# Mutating a minibinder against an SCP2 sterol-binding domain protein

The target is an SCP2 sterol-binding domain-containing protein from Hamadaea, possibly one domain of a longer chain. The site is largely helical, with hydrophobic side chains bordered by charged residues and loops.

Target sequence: MSNPTEAFFTELADRGQDPRLAGASGALRIDVHTDGDLAGKPSGHWLITFGDGEVAVARGKAPADCVVQITDDLLDRLVTGEANGMASVLRGAMSIQGDIELPIQLQRIFPGPPASRVSALEASGSAS

Starting 63-residue minibinder: MTEAEFEARLRELAREAGVTYERMIRIFTRYMKGLFREYGPENAEILLAEAEEILAAFRRESQ

Here is the predicted structure of the unmutated complex.
Amino acid sequence: MSNPTEAFFTELADRGQDPRLAGASGALRIDVHTDGDLAGKPSGHWLITFGDGEVAVARGKAPADCVVQITDDLLDRLVTGEANGMASVLRGAMSIQGDIELPIQLQRIFPGPPASRVSALEASGSAS
Amino acid sequence: MTEAEFEARLRELAREAGVTYERMIRIFTRYMKGLFREYGPENAEILLAEAEEILAAFRRESQ
Repeated sequence: MSNPTEAFFTELADRGQDPRLAGASGALRIDVHTDGDLAGKPSGHWLITFGDGEVAVARGKAPADCVVQITDDLLDRLVTGEANGMASVLRGAMSIQGDIELPIQLQRIFPGPPASRVSALEASGSAS
Repeated sequence: MTEAEFEARLRELAREAGVTYERMIRIFTRYMKGLFREYGPENAEILLAEAEEILAAFRRESQ
């Protein structure tokens, strides 16, 4: 049994690509914390690598173009849609250092509330 | 609506919602402007409604 974050990133890695990420290039590291001290030592790491619409996910601490510090609880809520990623950014719930374009692009693949208007645009292709 | 007008509206909405971190307003507007460029100005009302939903979530989680 995987926690929600592990399930989400495993499924993403299994797909290996997502059209919503076609504009992203680079490496994003997510440092996961089990408490609220985002300046402390993280308990885990995810490395997400983007290129040409392809995506790869690895564990471990590696250099990256952008590093996000976040609690495990908030990350679980983001990947399940219980929290809105951009709203969490706006309230300062995570630390983002480096190329902000990478987490912005990753935001597009997080599940939102079912009524997300952006998801409707993507599904329709905005043709009508 | 031009992209500049869209950004001005976004900044107004964010400040009205109580967002105080200028760096975070810049990240938010960059995200929304990316969508505006991708989907075009004919979708501006839809994108502004999405921005309002994001800001509503921000307010709920900030209380």

The binder meets the target mainly through its helices 2 and 3. Each trial mutates the current lead, initially this starting design, and is compared with it. All structures and outcomes reflect a computational prediction of the interface, not a laboratory measurement.

## Trial 1: Y39L/E50L/E61Q

Binder Y39, on helix 2, hydrogen-bonds to target R108 and touches L121, E122 and S126. On helix 3, E50 lies against target R117 and V118, and E61 forms a salt bridge with target R91. The variant is predicted to bind far worse. It has no reliable placement on the target, so the damage cannot be traced to one mutation.

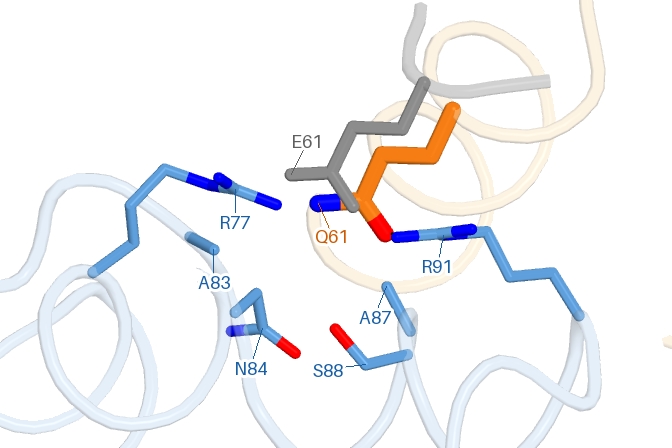
E61Q, with the old side chain gray, the new one orange, and target residues including N84 and R91 blue. Only one of the repeated predictions is pictured each time, with dashes for its possible hydrogen bonds; the text goes by what most predictions agree on, which may be fewer bonds.

## Trial 2: F28H/E53Q/E61Y

Binder F28, on helix 2, rests on target L90, while E53 and E61 on helix 3 pair with target R117 and R91. Predicted binding is greatly reduced, again without a dependable pose. Making a hydrophobic contact more polar while removing both acids may cost too much.

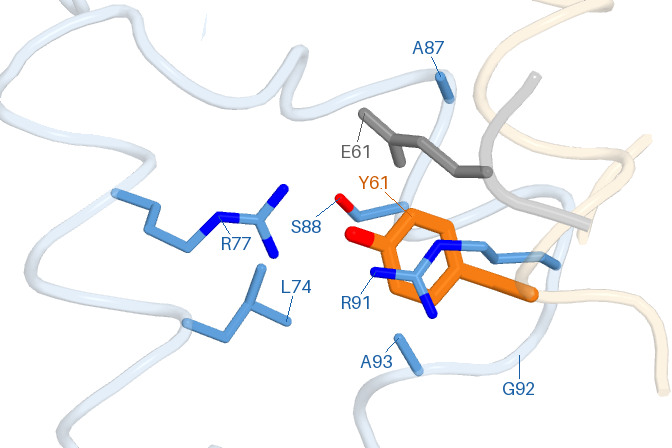
E61Y, overlaid on the earlier design's pose, near target A87, S88 and R91.

## Trial 3: E50Q

This mutation turns the acid lying against target R117 and V118 into an amide. It is predicted to be neutral and is not kept. Q50 only grazes target P113 and R117, and binder L47 leaves target L121, suggesting that neither these contacts nor the charge is essential here.

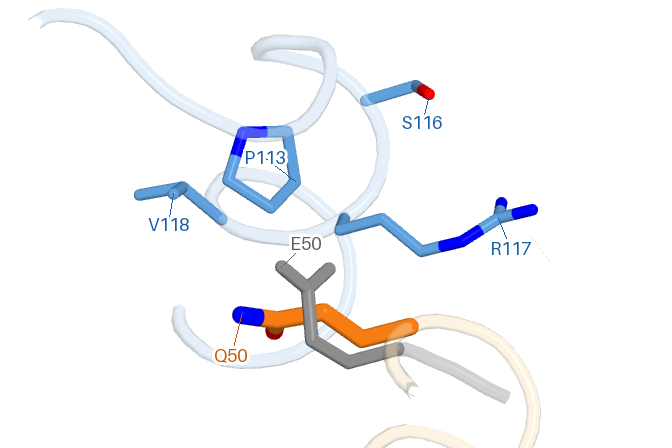
E50Q beside target P113, S116, R117 and V118.

## Trial 4: G34N

Binder G34, in helix 2, has no steady contact with the target. With asparagine there, predicted binding is improved, and the variant becomes the current lead. N34 hydrogen-bonds to target E101, although binder Y39 loses touch with target E122. The new bond is a plausible cause, and replacing a flexible glycine may also steady the helix.

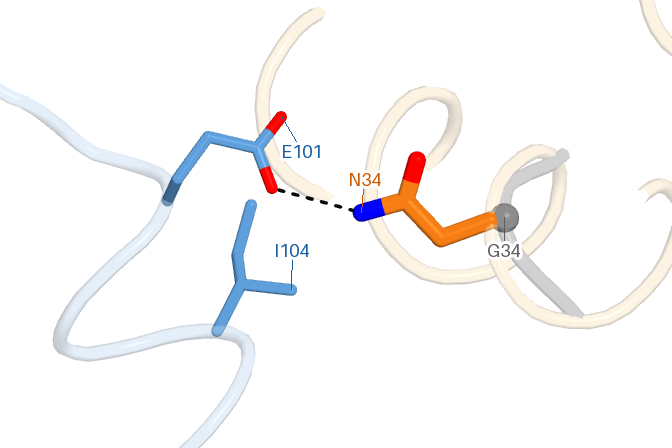
G34N with target E101 and I104.

## Trial 5: Y21N/T29V/Y39F

Neither binder Y21, in a loop, nor T29, in helix 2, steadily touches the target, while Y39 now lies against target L121 and S126. The combination ranks better, and all three mutations are carried forward. N21 and V29 stay off the interface, but F39 reaches target V118, L121, E122 and A127. Losing the hydroxyl may let the ring settle against nonpolar surface, though the other mutations could help through the binder's fold.

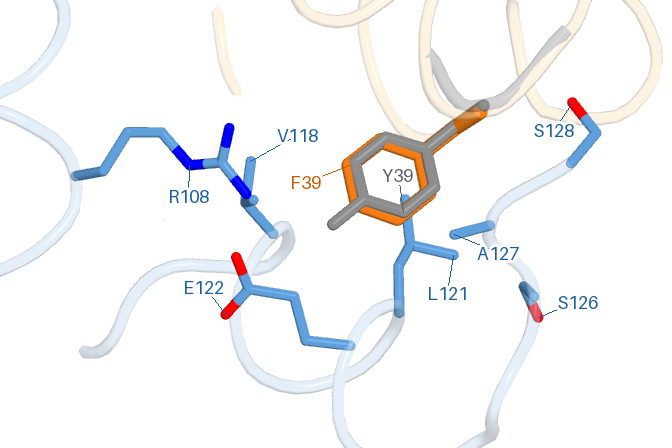
Y39F among target V118, L121, E122 and A127.

## Trial 6: R37Y/E53S/E61F

Binder R37, on helix 2, brushes target S128, and E53 and E61 make salt bridges to target R117 and R91. These mutations are predicted to be deleterious. Y37 makes no lasting contact, S53 skims target P114 and R117, and F61 touches R91 without pairing its charge. Binder E50 picks up a bridge to target R117, apparently too little compensation.

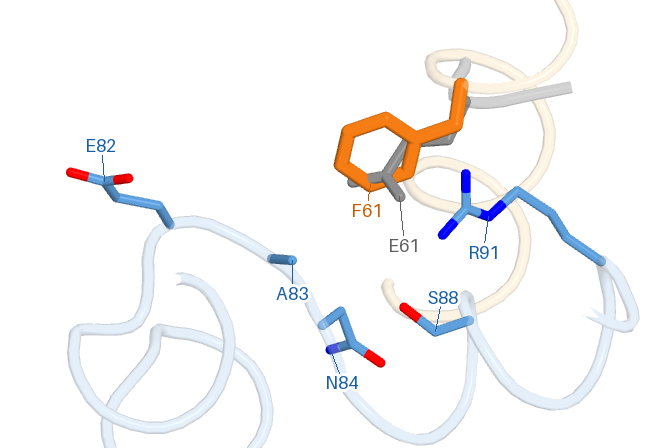
E61F near target A83, N84 and R91.

## Trial 7: L47Q/E53P

In binder helix 3, L47 contacts target L121 and E53 pairs with target R117. Predicted binding is much weaker. Neither replacement holds a contact, the binder shifts, and its L35 loses target R108 and V118 while F39 loses L121. Proline lacks the backbone NH that a helix uses for hydrogen bonding, so distortion may have spread the damage.

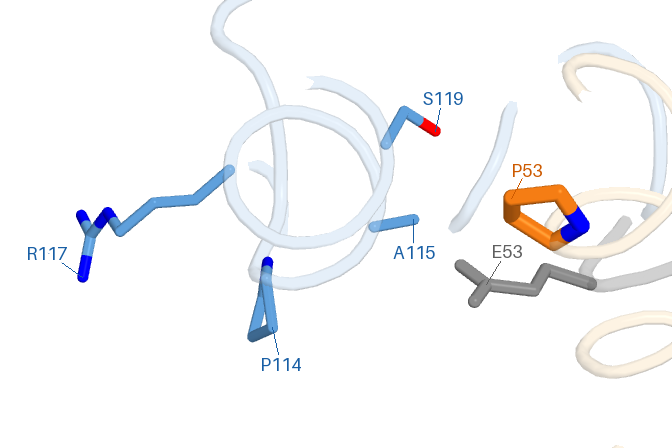
E53P with target P114, A115 and R117.

## Trial 8: Y31F/F58N

Binder Y31, on helix 2, sits against target M86, I104 and Q107, and F58, on helix 3, covers target A87, L90 and R91. The pair ranks far worse. F31 keeps the same partners, while N58 touches A87 and L90 and hydrogen-bonds to the R91 backbone. Binder V19 loses target L90, and E53 loses its salt bridge. Putting a small polar group on a hydrophobic patch is the likelier culprit, though it is not tested alone.

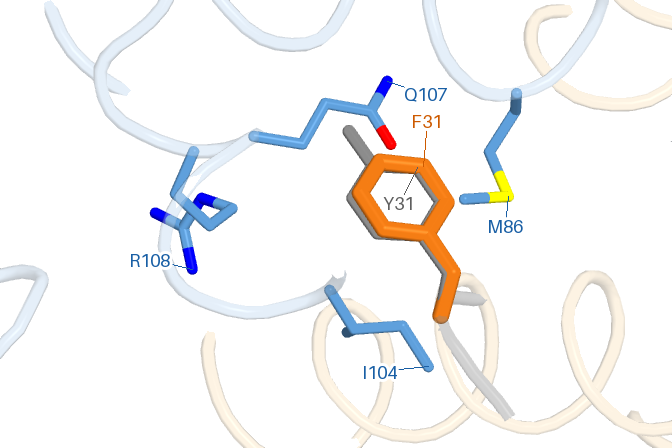
Y31F against target M86, I104, Q107 and R108.

## Trial 9: I27L/F39V/I54V

On helix 2, I27 contacts target V89, I100 and I104, and F39 spans the patch around target L121. On helix 3, I54 meets target M86 and A87. The result is a large drop in predicted binding. L27 trades I104 for M86, V54 adds target P113, and V39 scarcely reaches target V118 and E122. Other binder residues gain target P114, while A49 and E50 lose contacts around target R117. Valine is probably too short to replace the ring at 39.

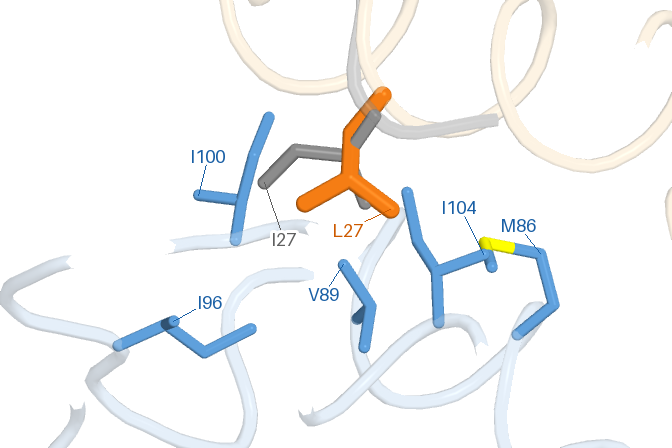
I27L among target M86, V89, I100 and I104.

## Trial 10: E38A/F39L

Binder E38 forms a salt bridge with target R108 and backbone hydrogen bonds with target S128. Its neighbour F39 covers target V118, L121, E122 and A127. This variant is predicted to bind worse. A38 retains only a glancing contact with S128, and L39 reaches only L121. Both the missing charge pair and the smaller hydrophobic footprint could contribute.

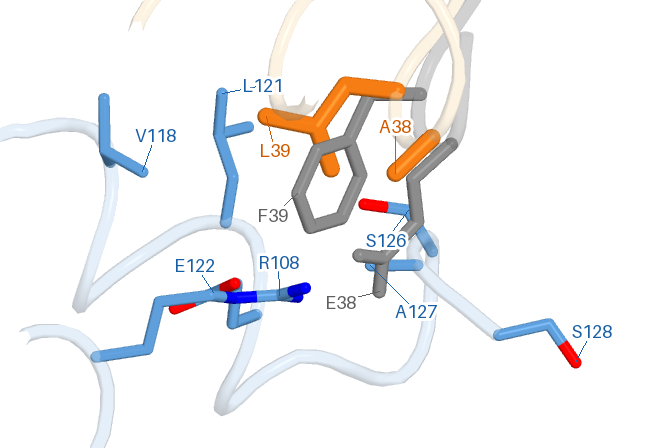
E38A/F39L with target R108, V118, L121 and S128.

## Trial 11: L35P/I54V

Binder L35, within helix 2, lies against target R108 and V118, and I54 against target M86 and A87. Predicted binding is reduced. P35 keeps V118 but loses R108, V54 keeps both partners, and binder E50 slips off target V118. Proline's poor fit in a helix is a reasonable suspect, though the smaller valine may also cost something.

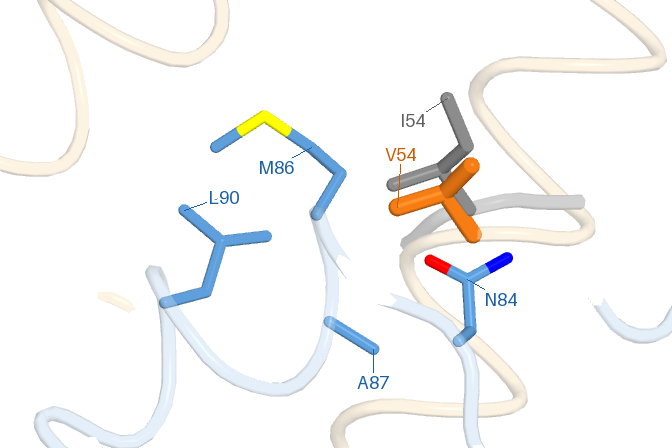
I54V beside target M86, A87 and L90.

## Trial 12: F39Y/E50K/F58E

Binder F39 covers the target's L121 patch, E50 touches target R117 and V118 and hydrogen-bonds to the R117 backbone, and F58 rests on target A87, L90 and R91. The set is predicted to be strongly deleterious. Y39 keeps only L121, and K50 disengages, perhaps repelled by R117. E58 retains its neighbours but puts a charge against nonpolar surface, where shedding water is probably costly.

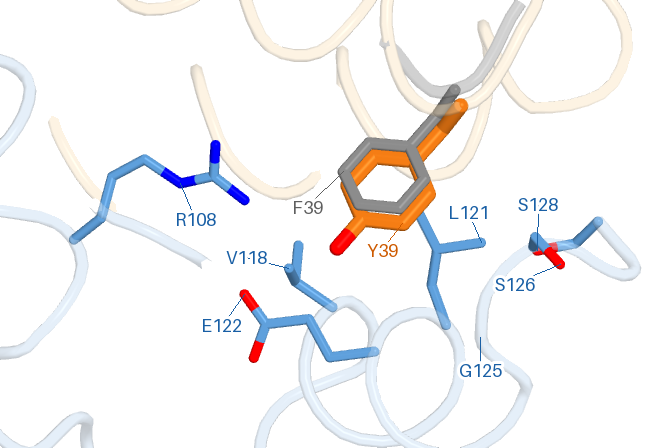
F39Y near target V118, L121 and E122.

## Trial 13: M24R/L55M

Binder M24, on helix 2, touches target V89 and L90, while L55, on helix 3, only just reaches L90. Predicted binding is stronger, and both mutations join the current lead. R24 keeps methionine's partners, adds target G92, and hydrogen-bonds to the backbone of target L90 and R91. M55 settles against L90, and binder A57 and E61 gain contacts around target N84. Arginine seems to suit this spot because its stem can pack while its tip donates hydrogen bonds, but M55 may share the credit.

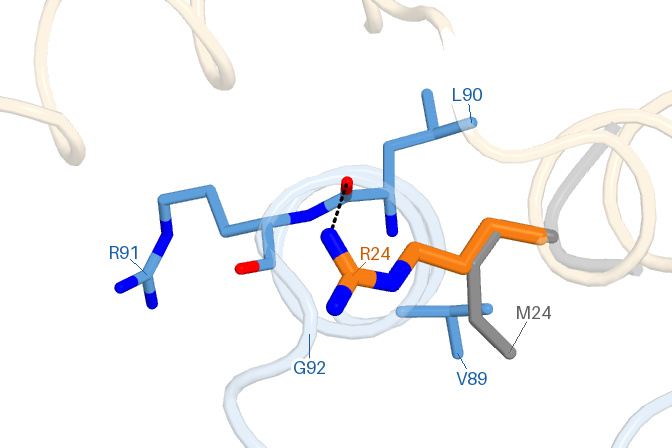
M24R with target V89, L90, R91 and G92.

## Trial 14: R24G/R30E/F39Y

Binder R24 bonds to the target backbone at L90 and R91, R30 on the same helix pairs with target E101 and touches I100 and I104, and F39 covers the target's L121 patch. The variant ranks worse. G24 hardly reaches the target, and E30 keeps only I100, its charge now matching that of E101. Y39 gains a hydrogen bond to target R108, which apparently cannot offset losing the arginines.

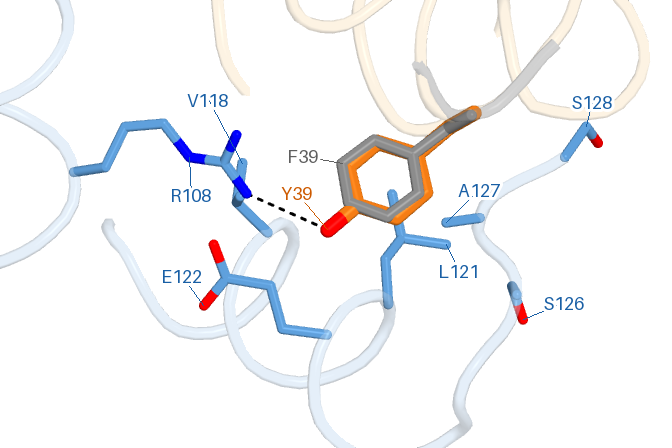
F39Y beside target R108, L121, S126 and A127.

## Trial 15: L35A/R60Q/E61R

Binder L35 contacts target R108 and V118, and R60, on helix 3, grazes target P113. E61 pairs with target R91, touches A83 and bonds to the N84 backbone. Together the mutations weaken predicted binding. A35 loses contact, Q60 brushes R91, and R61 puts a positive charge beside that same arginine. Lost packing and charge repulsion are both plausible causes.

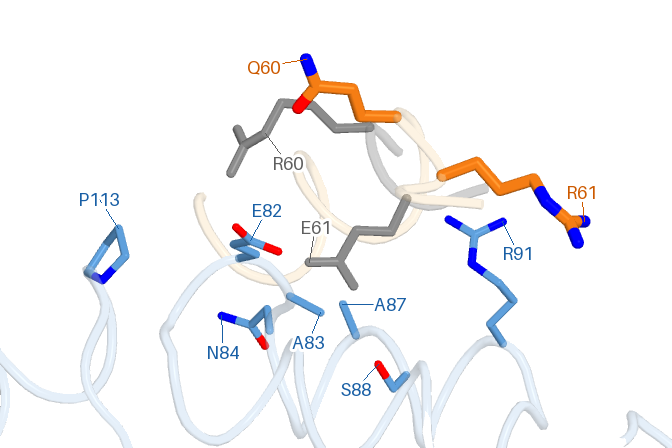
R60Q/E61R near target A83, N84, R91 and P113.

## Trial 16: R30W/Y31L/R60W

Binder R30 bridges to target E101, Y31 lies against target M86, I104 and Q107, and R60 lightly touches target P113. This design is predicted to bind much worse. W30 contacts target I100 and I104 without the bridge, L31 loses Q107, and W60 finds no steady partner. Binder R23 also loses its hydrogen bond to the backbone of target I96, suggesting that the reshaped helix 2 sits less well.

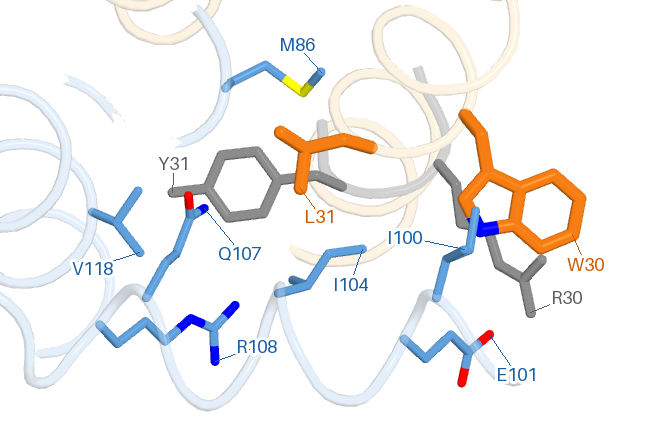
R30W/Y31L among target M86, E101, I104 and Q107.

## Trial 17: R24E/F39Y/E61L

Binder R24 bonds to the backbone of target L90 and R91, F39 lies across the target's L121 patch, and E61 pairs with target R91. Predicted binding is reduced. E24 still touches target V89 and L90 but cannot donate arginine's hydrogen bonds, and L61 contacts target A87 and R91 without a salt bridge. Y39 bonds to target E122 but loses S126 and A127. The lost polar interactions probably outweigh the new ones.

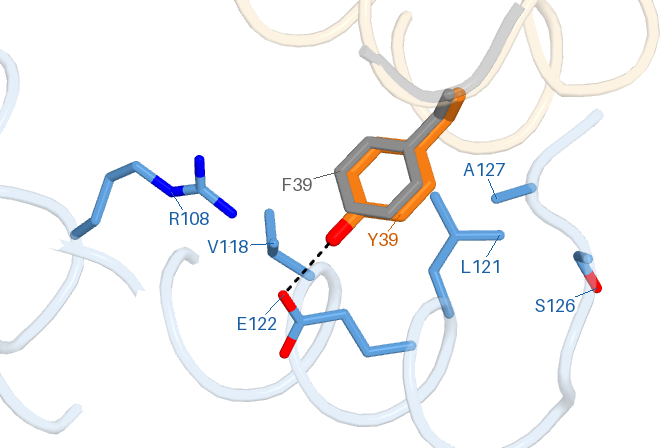
F39Y with target V118, L121, E122 and S126.

## Trial 18: R24K/N43G

Binder R24 engages the target from V89 to G92, and N43, in a loop, touches target L121. The pair is predicted to be deleterious. K24 keeps L90 and G92 but loses V89 and the backbone bonds, while G43 barely reaches L121. Positive charge alone may not replace arginine's branched tip, although the loop glycine could also be responsible.

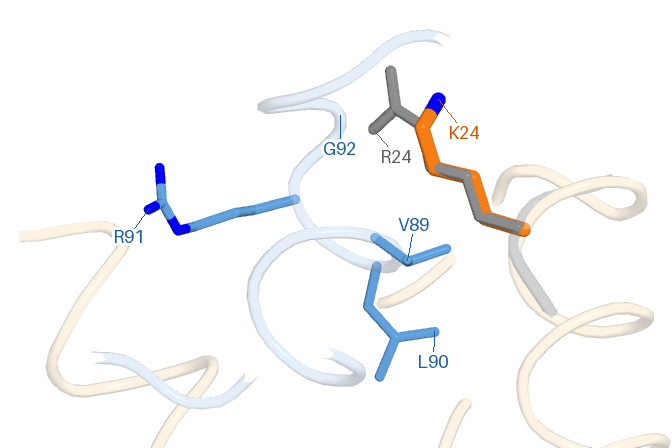
R24K against target V89, L90, R91 and G92.

## Trial 19: R30F/R60H

Binder R30 lies over target I100 and I104 while pairing with E101, and R60 skims target P113. The variant ranks worse. F30 keeps both isoleucines but loses E101, H60 has no steady contact, and binder I27 loses target I104. A ring seems to replace only the nonpolar part of arginine's role.

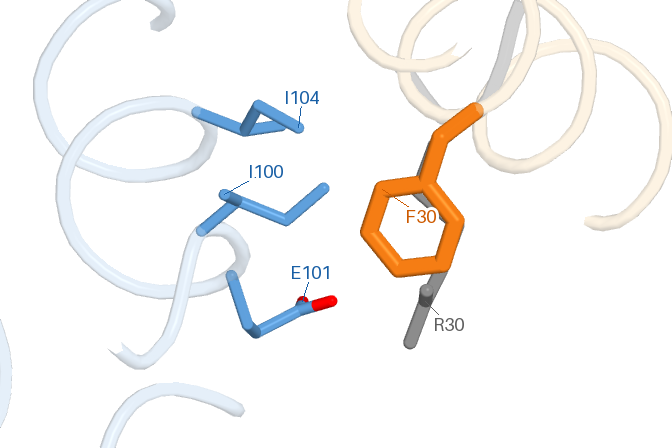
R30F beside target I100, E101 and I104.

## The final design

The best design is the lead from trial 13, carrying Y21N/M24R/T29V/G34N/Y39F/L55M. It ranks far better than the start, and its interface is predicted with confidence.

Final sequence: MTEAEFEARLRELAREAGVTNERRIRIFVRYMKNLFREFGPENAEILLAEAEEIMAAFRRESQ

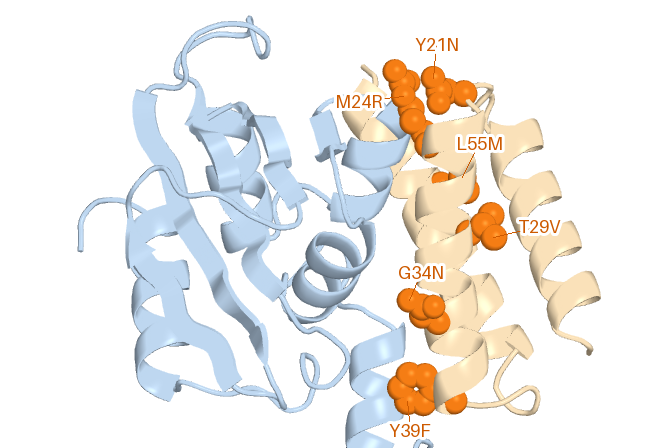
The final complex, with the target pale blue, the binder pale orange, and side chains that differ from the start as orange spheres.

## What this target wants from a binder

The predictions favor hydrophobic cover over two areas. Binder I27, F28, Y31, I54, M55 and F58 meet the surface formed by target M86, A87, V89, L90, I100 and I104, while binder L35, F39, I46 and L47 meet target V118 and L121. Phenylalanine looks best among the residues tried at 39, although that position never changes alone.

Around these areas, the predictions favor complementary charges: binder R30 with target E101, and binder E38, E53 and E61 with target R108, R117 and R91, respectively. They also favor hydrogen-bond donors, with arginine at binder position 24 reaching the target backbone and asparagine at 34 reaching target E101. Only G34N shows a predicted benefit in isolation.

The warnings come from combined mutations and are therefore inferences. The predictions argue against proline in the interface helices, small side chains at binder positions 35 and 39, polar ones at 28 and 58, and removing or reversing the paired charges, even when the replacement still touches the target.